Mutations in an antibody Fv designed against a DUF2442 domain-containing protein

The target is a DUF2442 domain-containing protein from Caldilineaceae.

Target sequence: MLLHVTSVEVLDDFRLYVHFNNGEAGIADLMPELYGEVFEPLRNPDLFRKVYLTSRTIEWPNGADFAPEYLLSLVQNQEQVKA

Starting Fv, numbered sequentially along each chain: VH: EVQLVQSGPELKKPGASVKVSCKASGYTFTNHYINWVRQAPGQGLEWMGWIKTYNGKPTYADDFKGRFVFSLDTSVSTAYLQISSLKAEDTAVYYCERELKDDNWGQGTLVTVSS VL: DIQVTQSPSSLSASVGDRVTITCITSTDILYSANWYQQKPGKVPKLLISGGNRLQPGVPSRFSGSGSGTDFTLTISSLQPEDVATYYCLQAFSKSRTFGQGTKVEIK

This is the structural model for those sequences.
Amino acid sequence: MLLHVTSVEVLDDFRLYVHFNNGEAGIADLMPELYGEVFEPLRNPDLFRKVYLTSRTIEWPNGADFAPEYLLSLVQNQEQVKA
Amino acid sequence: EVQLVQSGPELKKPGASVKVSCKASGYTFTNHYINWVRQAPGQGLEWMGWIKTYNGKPTYADDFKGRFVFSLDTSVSTAYLQISSLKAEDTAVYYCERELKDDNWGQGTLVTVSS
Amino acid sequence: DIQVTQSPSSLSASVGDRVTITCITSTDILYSANWYQQKPGKVPKLLISGGNRLQPGVPSRFSGSGSGTDFTLTISSLQPEDVATYYCLQAFSKSRTFGQGTKVEIK
């Protein structure tokens, strides 16, 4: 079964709550990712909130996205760190 | 240590095709986007588009929808730009660029199209 | 595509002068402008992302400002090594757009 994101909810502080088709869900903290040519514009909350689902993952209007497997790793690492 | 090494200069006649390569090293190739940027002699930069390396999906700027094709070979960490039906106005330096935390540019590939 | 217009197309200034370059976009791009420097014979280099974020290793005399449709790159005290062409790029949409460039020279 090919991994994909099934839902996304925007939280405060550049965090997302995401669900995957494998039953995993959790918080992705994206603040460490928002730098450089593609992701720096997303430090503007008005643009960050415009995230949407695609067929496999999430994307922003400027074309920034994450591989679904990478996004899942952020969720899983966040869960371990919170312990 | 991040390097983008492009193929050498090309001299072509109108109507021919060319394939420019951009070999990446020093990072995980499938975690990044590759941009292609054109600069005609004495002119400014033109963004041609990008290709996302994890899924191979290209996006082209309006002026580059048609004769320009981006592709990948992830087994050798290489991006390609193919230009078909070459015209004299395609004469330019073509750069590949990695777009993520910091920018890294290939050295450029001069493509010259003349009869 | 979003249109991006730089002004001036070229300028000549003395060492120590304050230099400003402007970038106007055809639509509101929030803060989504990047600035690049290309010295003669060299590949381009990112200076500023997201309108105002100075990249590591870029001298502090460079700054970016603006939002919406009007953006400015400022060099507070021009140095000989700043002779280059400067480009803005809108990063708001999937299809990026460079401005036409501003060539900066020393008098």
């Amino acid at each position: 079964m090919l991994l994909h994101v099934t839902s996304v909810e925007v939280l405060d502080d550049f965090r997302l709550y995401v669900h995957f088709n494998n039953g995993e869900a959790g918080i992705a903290d994206l603040m460490p990712e928002l730098y450089g040519e593609v992701f720096e514009p997303l430090r503007n909350p008005d643009l960050f909130r415009k995230v949407y689902l695609t067929s496999r993952t999430i994307e922003w209007p400027n074309g920034a996205d994450f591989a679904p497997e990478y996004l899942l790793s952020l969720v899983q690492n966040q869960e371990q760190v919170k312990a | 240590e991040v390097q983008l090494v492009q193929s050498g200069p090309e001299l072509k006649k109108p109507g021919a095709s060319v394939k420019v390569s951009c070999k990446a090293s020093g990072y995980t190739f499938t975690n990044h986007y590759i941009n292609w940027v054109r600069q005609a002699p004495g002119q400014g930069l033109e963004w041609m588009g990008w290709i996302k390396t994890y899924n191979g999906k290209p996006t082209y700027a309006d002026d580059f929808k048609g004769r320009f094709v981006f592709s990948l070979d992830t087994s050798v960490s290489t991006a390609y730009l193919q230009i078909s039906s070459l015209k004299a106005e395609d004469t330019a330096v073509y750069y590949c660029e990695r777009e993520l935390k910091d920018d890294n540019w290939g050295q450029g590939t001069l493509v010259t199209v003349s009869s | 595509d979003i249109q991006v217009t730089q002004s001036p197309s070229s300028l000549s200034a003395s060492v120590g002068d304050r230099v400003t370059i402007t970038c106007i976009t055809s639509t509101d791009i929030l803060y989504s402008a990047n600035w690049y420097q290309q010295k003669p014979g060299k590949v381009p280099k990112l200076l500023i992302s997201g309108g105002n974020r100075l990249q590591p290793g870029v001298p502090s005399r460079f700054s970016g400002s603006g939002s919406g449709t009007d953006f400015t790159l400022t060099i507070s005290s021009l140095q000989p090594e700043d002779v280059a062409t400067y480009y803005c790029l809108q990063a708001f949409s999937k299809s990026r757009t460079f401005g036409q460039g501003t060539k900066v020279e020393i008098k």

All structures and binding effects described here are computed predictions, not experimental measurements.

Step 1 combines heavy-chain K101L with light-chain S49G, and predicted binding is weaker than for the starting design, which serves as the reference. K101 lies against target Y35, whereas leucine only grazes target G36. Glycine gives up the serine's contact with target E40. Both positions thus lose touch with this stretch of the target, which may explain the decline despite a new salt bridge from light-chain R96 to target E37.

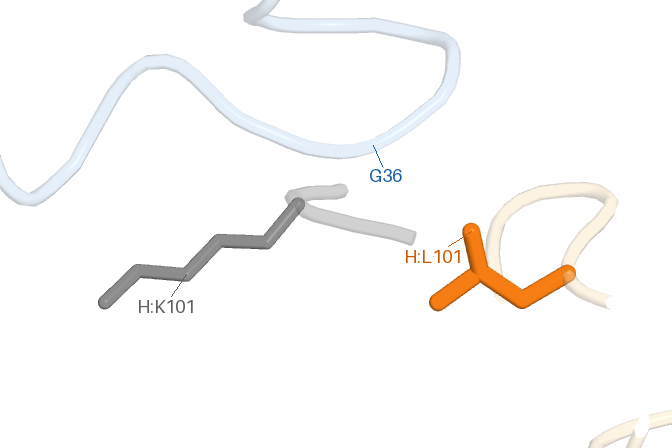
Heavy-chain K101L near target G36, with the old binder laid onto the new pose; in close-ups the old side chain is gray, the new one orange and the target's residues blue. These views use one predicted model apiece and draw its polar contacts as dashes; a bond that most other predictions lack is treated as absent in the text.

In step 2, heavy-chain R98H with light-chain K94R is expected to hurt. In the third light-chain loop, K94 forms a salt bridge with target E59 and a backbone hydrogen bond with target P61. Arginine keeps the bridge and adds a hydrogen bond to target Y52, but the P61 bond disappears. H98 loses the arginine's marginal contact with target E37, and heavy-chain D103 now sits near that like charge. Either change could contribute.

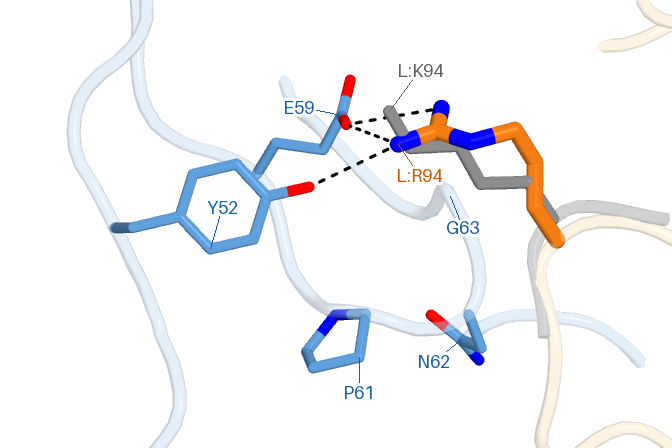
Light-chain K94R with target Y52, E59, P61, N62 and G63.

Step 3, heavy-chain K101F plus light-chain Y31H, is predicted to diminish binding. Phenylalanine rests on target Y35 and G36, and histidine hydrogen-bonds to target N44, which the tyrosine only leaned on. The cost may lie elsewhere: light-chain S32 leaves target P41, light-chain N34 loses its bond to the target E37 backbone, and heavy-chain Y54 leaves target P68.

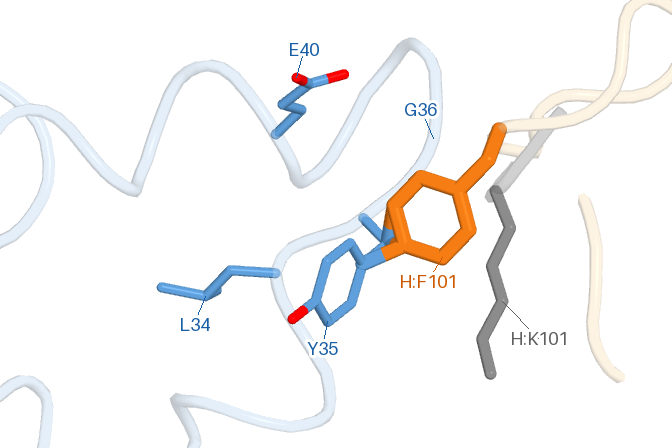
Heavy-chain K101F with target L34, Y35, G36 and E40, the old binder laid onto the new pose.

Step 4 introduces light-chain L30Q and G50S, and predicted binding is weaker. Glutamine trades the leucine's packing on target N44, D46 and L47 for a hydrogen bond to N44, while S50 only skims target E40 and P41. Light-chain N34 and A91 lose their bonds to target E37 and N62, respectively, suggesting that the light chain sits less well overall.

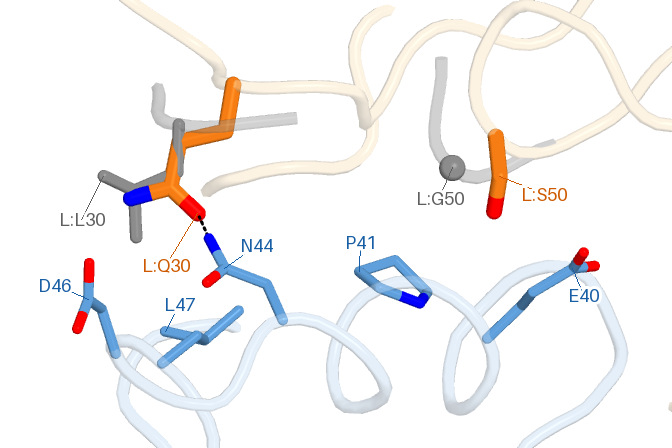
Light-chain L30Q and G50S with target E40, P41, N44, D46 and L47.

Light-chain R53N and K94V, in step 5, are expected to hurt. Asparagine replaces the salt bridge to target E40 with a neutral hydrogen bond, although it also removes a positive charge near target R43. Valine touches target N62 but cannot pair with target E59, and the backbone bond to target P61 is gone. Losing two salt bridges to an acidic surface is a plausible cause.

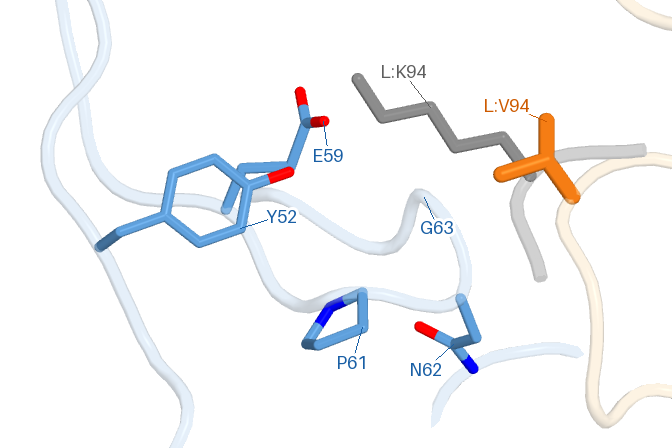
Light-chain K94V with target Y52, E59, P61, N62 and G63.

Step 6 pairs light-chain L30R with F92E and leaves predicted binding about the same. R30 abandons the leucine's packing and approaches the like charge of target K50. E92 loses the phenylalanine's contact with target L47 and its backbone bond to target N62. The contacts do not explain this tolerance, though it suggests that packing around L47 is dispensable. The starting design remains the reference.

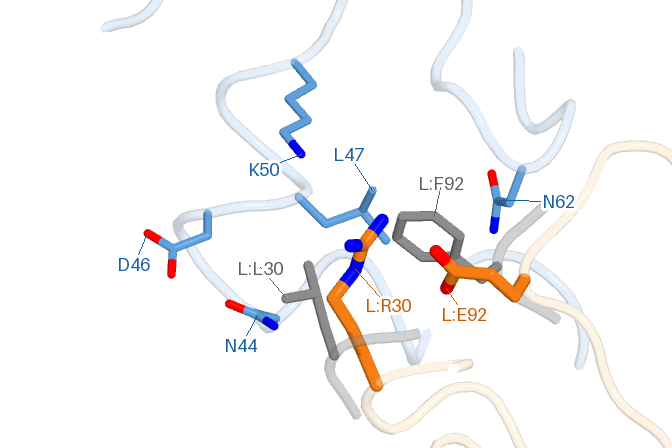
Light-chain L30R and F92E with target N44, D46, L47, K50 and N62.

With heavy-chain W50F and K52Y in step 7, predicted binding is much weaker, and no reliable complex is modelled. In the reference, these residues of the second heavy-chain loop are well engaged: W50 rests on target V38 and G63, and K52 forms salt bridges with both target E59 and D65. Phenylalanine offers less surface and tyrosine no positive charge, so both roles are probably compromised.

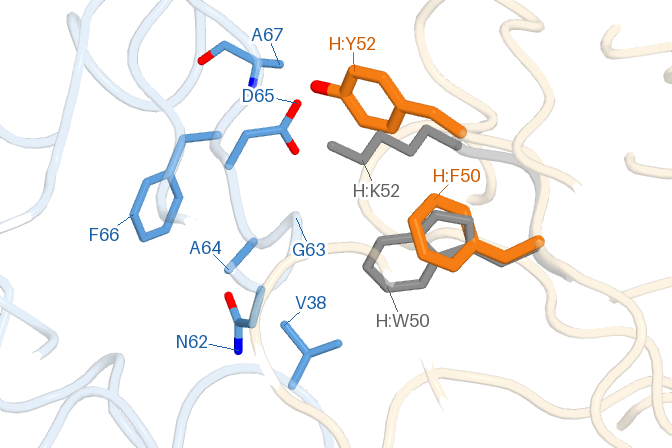
Heavy-chain K52Y and W50F laid onto the earlier design's pose, with target V38 and N62 through A67.

In step 8, heavy-chain Y33F together with R98W is predicted to diminish binding. Without the hydroxyl, F33 packs against target V38, F39 and A64 but forfeits the hydrogen bonds to the side chain and backbone of target D65. W98 makes no lasting contact and, as in step 2, heavy-chain D103 ends up near target E37. The lost D65 bonds are a likely factor, but the two mutations cannot be separated.

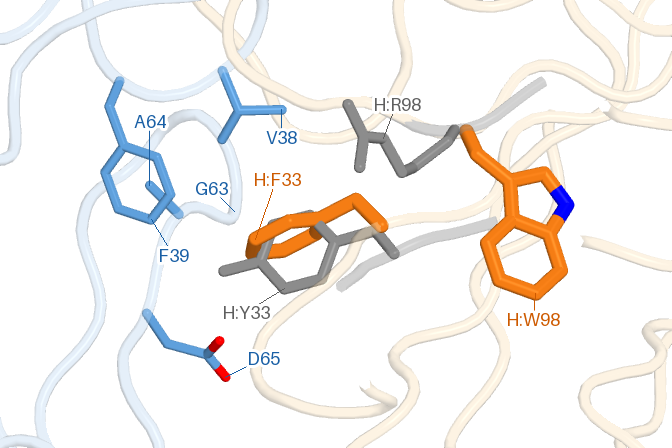
Heavy-chain Y33F and R98W with target V38, F39, G63, A64 and D65.

Step 9 tests heavy-chain K52F with light-chain N34Y, a pair expected to hurt greatly. The binder can no longer be placed with confidence. Phenylalanine cannot neutralize target E59 and D65, and tyrosine may crowd the spot where N34 bonds to the target E37 backbone. Both aromatic replacements of K52 accompany a large predicted loss, which implicates the lysine, although neither is tested alone.

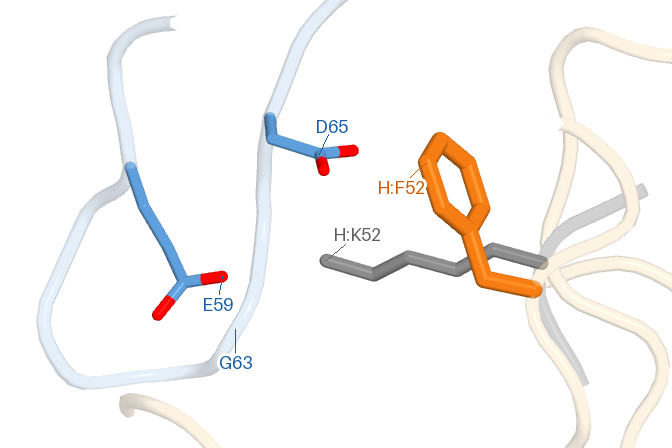
Heavy-chain K52F laid onto the earlier design's pose, with target E59, G63 and D65.

Step 10 makes heavy-chain Y33H and L100H, which are predicted to boost binding. H33 gives up packing on target V38 and the bond to the target D65 backbone but, unlike phenylalanine, still hydrogen-bonds to the D65 side chain. H100 leaves target F39 and only brushes target Y35, G36 and E37. The benefit may be indirect, as heavy-chain Y54 gains contact with target T57, heavy-chain K101 bonds to the target P32 backbone, and light-chain N34 settles against target E37. Both mutations enter the reference.

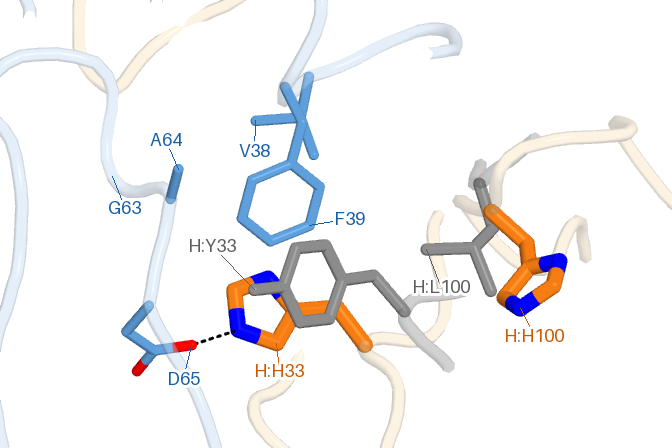
Heavy-chain Y33H and L100H with target V38, F39, G63, A64 and D65.

For light-chain S49D and A91Y in step 11, predicted binding is far weaker, with no dependable pose. In the current reference, the framework residue S49 touches target G36 and hydrogen-bonds to target E40, so aspartate would place one carboxylate beside another. A91 bonds to target N62 through its backbone, and a tyrosine there may be too large to fit.

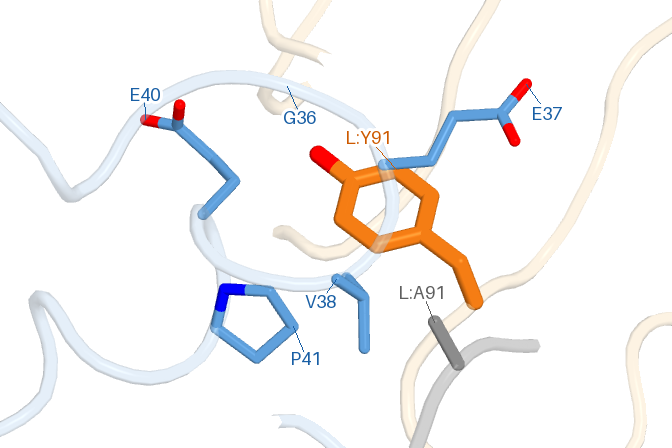
Light-chain A91Y with target G36, E37, V38, E40 and P41.

Step 12, light-chain S49E with F92L, is expected to hurt. Glutamate contacts target Y35, G36 and E40 and bonds to the G36 backbone, but loses the serine's bond to E40. L92 touches target P41 in place of L47. Meanwhile, light-chain N34 and L46 lose their hold on target E37. Glycine, aspartate and glutamate at position 49 all appear in designs predicted to bind less well, consistent with a preference for a small, neutral hydrogen-bond donor.

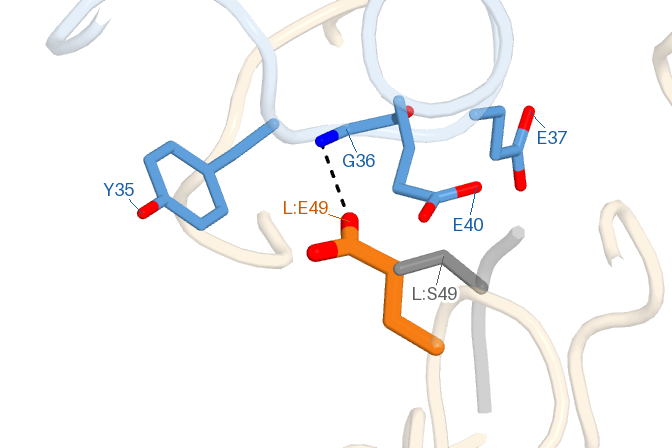
Light-chain S49E with target Y35, G36, E37 and E40.

In step 13, light-chain S32F and R53L are predicted to diminish binding sharply, and the binder's position becomes uncertain. S32 sits against target P41, where a phenyl ring may lack room. R53 lies on target Y35 and forms a salt bridge with target E40, which leucine cannot do. As in step 5, the predicted loss coincides with removal of this charge pair.

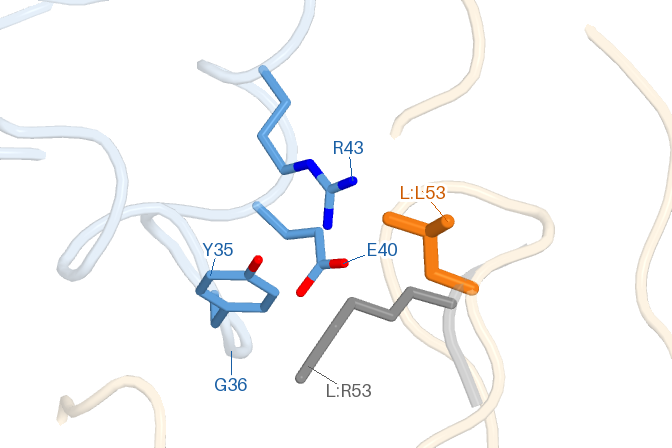
Light-chain R53L with target Y35, G36, E40 and R43.

Step 14 combines heavy-chain N55S and light-chain G51A, and predicted binding is stronger. Neither position touches the target consistently before or after, so the contacts offer no explanation. An effect on the shape or flexibility of each chain's second loop is possible. Both mutations are carried into the reference.

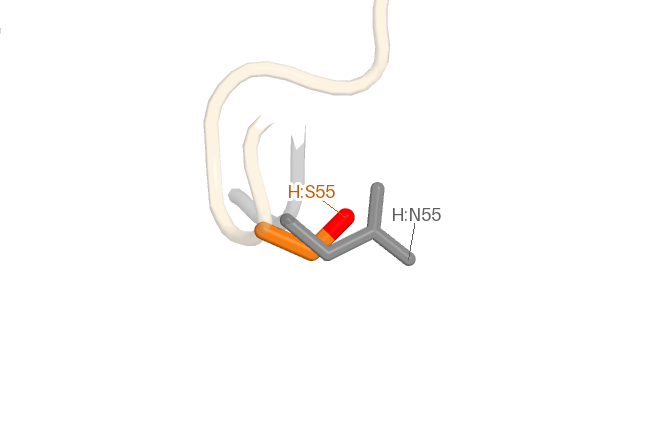
Heavy-chain N55S, with no target residue close enough to be drawn.

Heavy-chain H100M and light-chain K94Y, in step 15, are expected to help. M100 keeps the backbone bond that H100 makes with target E37 in the current reference, adds one to target V38, and packs against the hydrophobic target V38 and F39. Neighboring heavy-chain K101 also gains a backbone bond to E37. Y94 replaces the lysine's bond to target Y52 and salt bridge to target E59 with a hydrogen bond to E59, packing on E59 and target G63, and a restored backbone bond to target P61. Position 94 therefore seems not to need a charge: tyrosine engages both E59 and P61, whereas arginine and valine do not. The credit cannot be divided, and both mutations are kept.

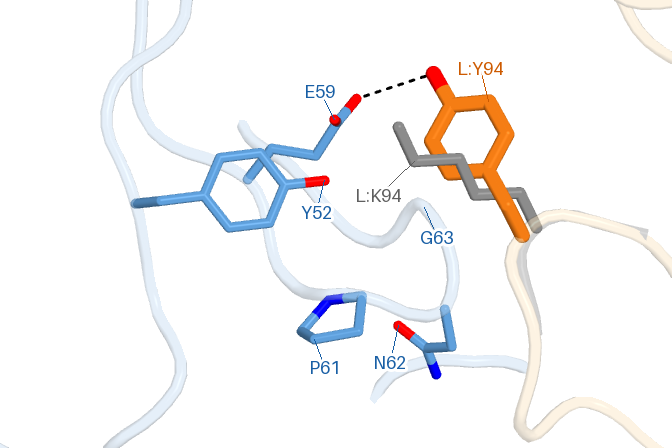
Light-chain K94Y with target Y52, E59, P61, N62 and G63.

The design from step 15 is the best overall, with a confidently modelled interface and predicted binding far stronger than at the start. It carries heavy-chain Y33H, N55S and L100M and light-chain G51A and K94Y.

Final sequence: VH: EVQLVQSGPELKKPGASVKVSCKASGYTFTNHHINWVRQAPGQGLEWMGWIKTYSGKPTYADDFKGRFVFSLDTSVSTAYLQISSLKAEDTAVYYCEREMKDDNWGQGTLVTVSS VL: DIQVTQSPSSLSASVGDRVTITCITSTDILYSANWYQQKPGKVPKLLISGANRLQPGVPSRFSGSGSGTDFTLTISSLQPEDVATYYCLQAFSYSRTFGQGTKVEIK

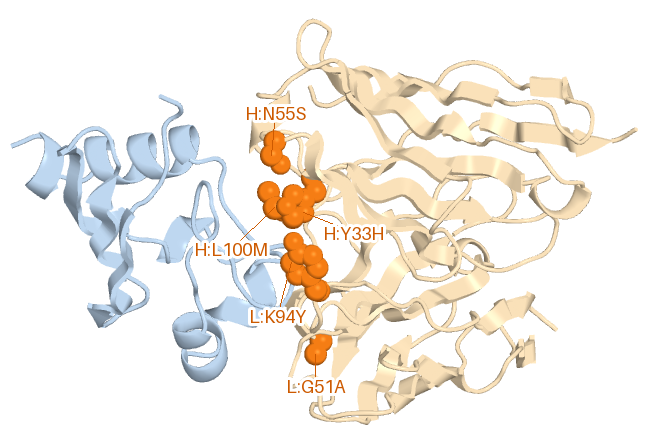
The whole final complex, with the target pale blue, the binder pale orange and the side chains that differ from the start as orange spheres.

The predictions favor a binder that engages two acidic stretches of the target, although the paired mutations leave each individual preference an inference. Along target E59 to D65, they favor lysine at heavy-chain 52 to bridge the two carboxylates, tryptophan at heavy-chain 50 over G63, and hydrogen-bond donors for D65, supplied by heavy-chain H33 and Y54. Tyrosine at light-chain 94 suits target E59 and the P61 backbone.

Along target E33 to P41, they favor a flexible hydrophobic residue at heavy-chain 100 against V38 and F39, and lysine at heavy-chain 101, which in the final model lies on Y35 and pairs with E33. Light-chain N34 and Y36 supply hydrogen bonds to target E37, while light-chain S49 and R53 provide a small donor and a positive charge for target E40. The predictions disfavor removing the charge at heavy-chain 52 or light-chain 53, placing an acid at light-chain 49, and putting bulky aromatics at light-chain 32, 34 or 91.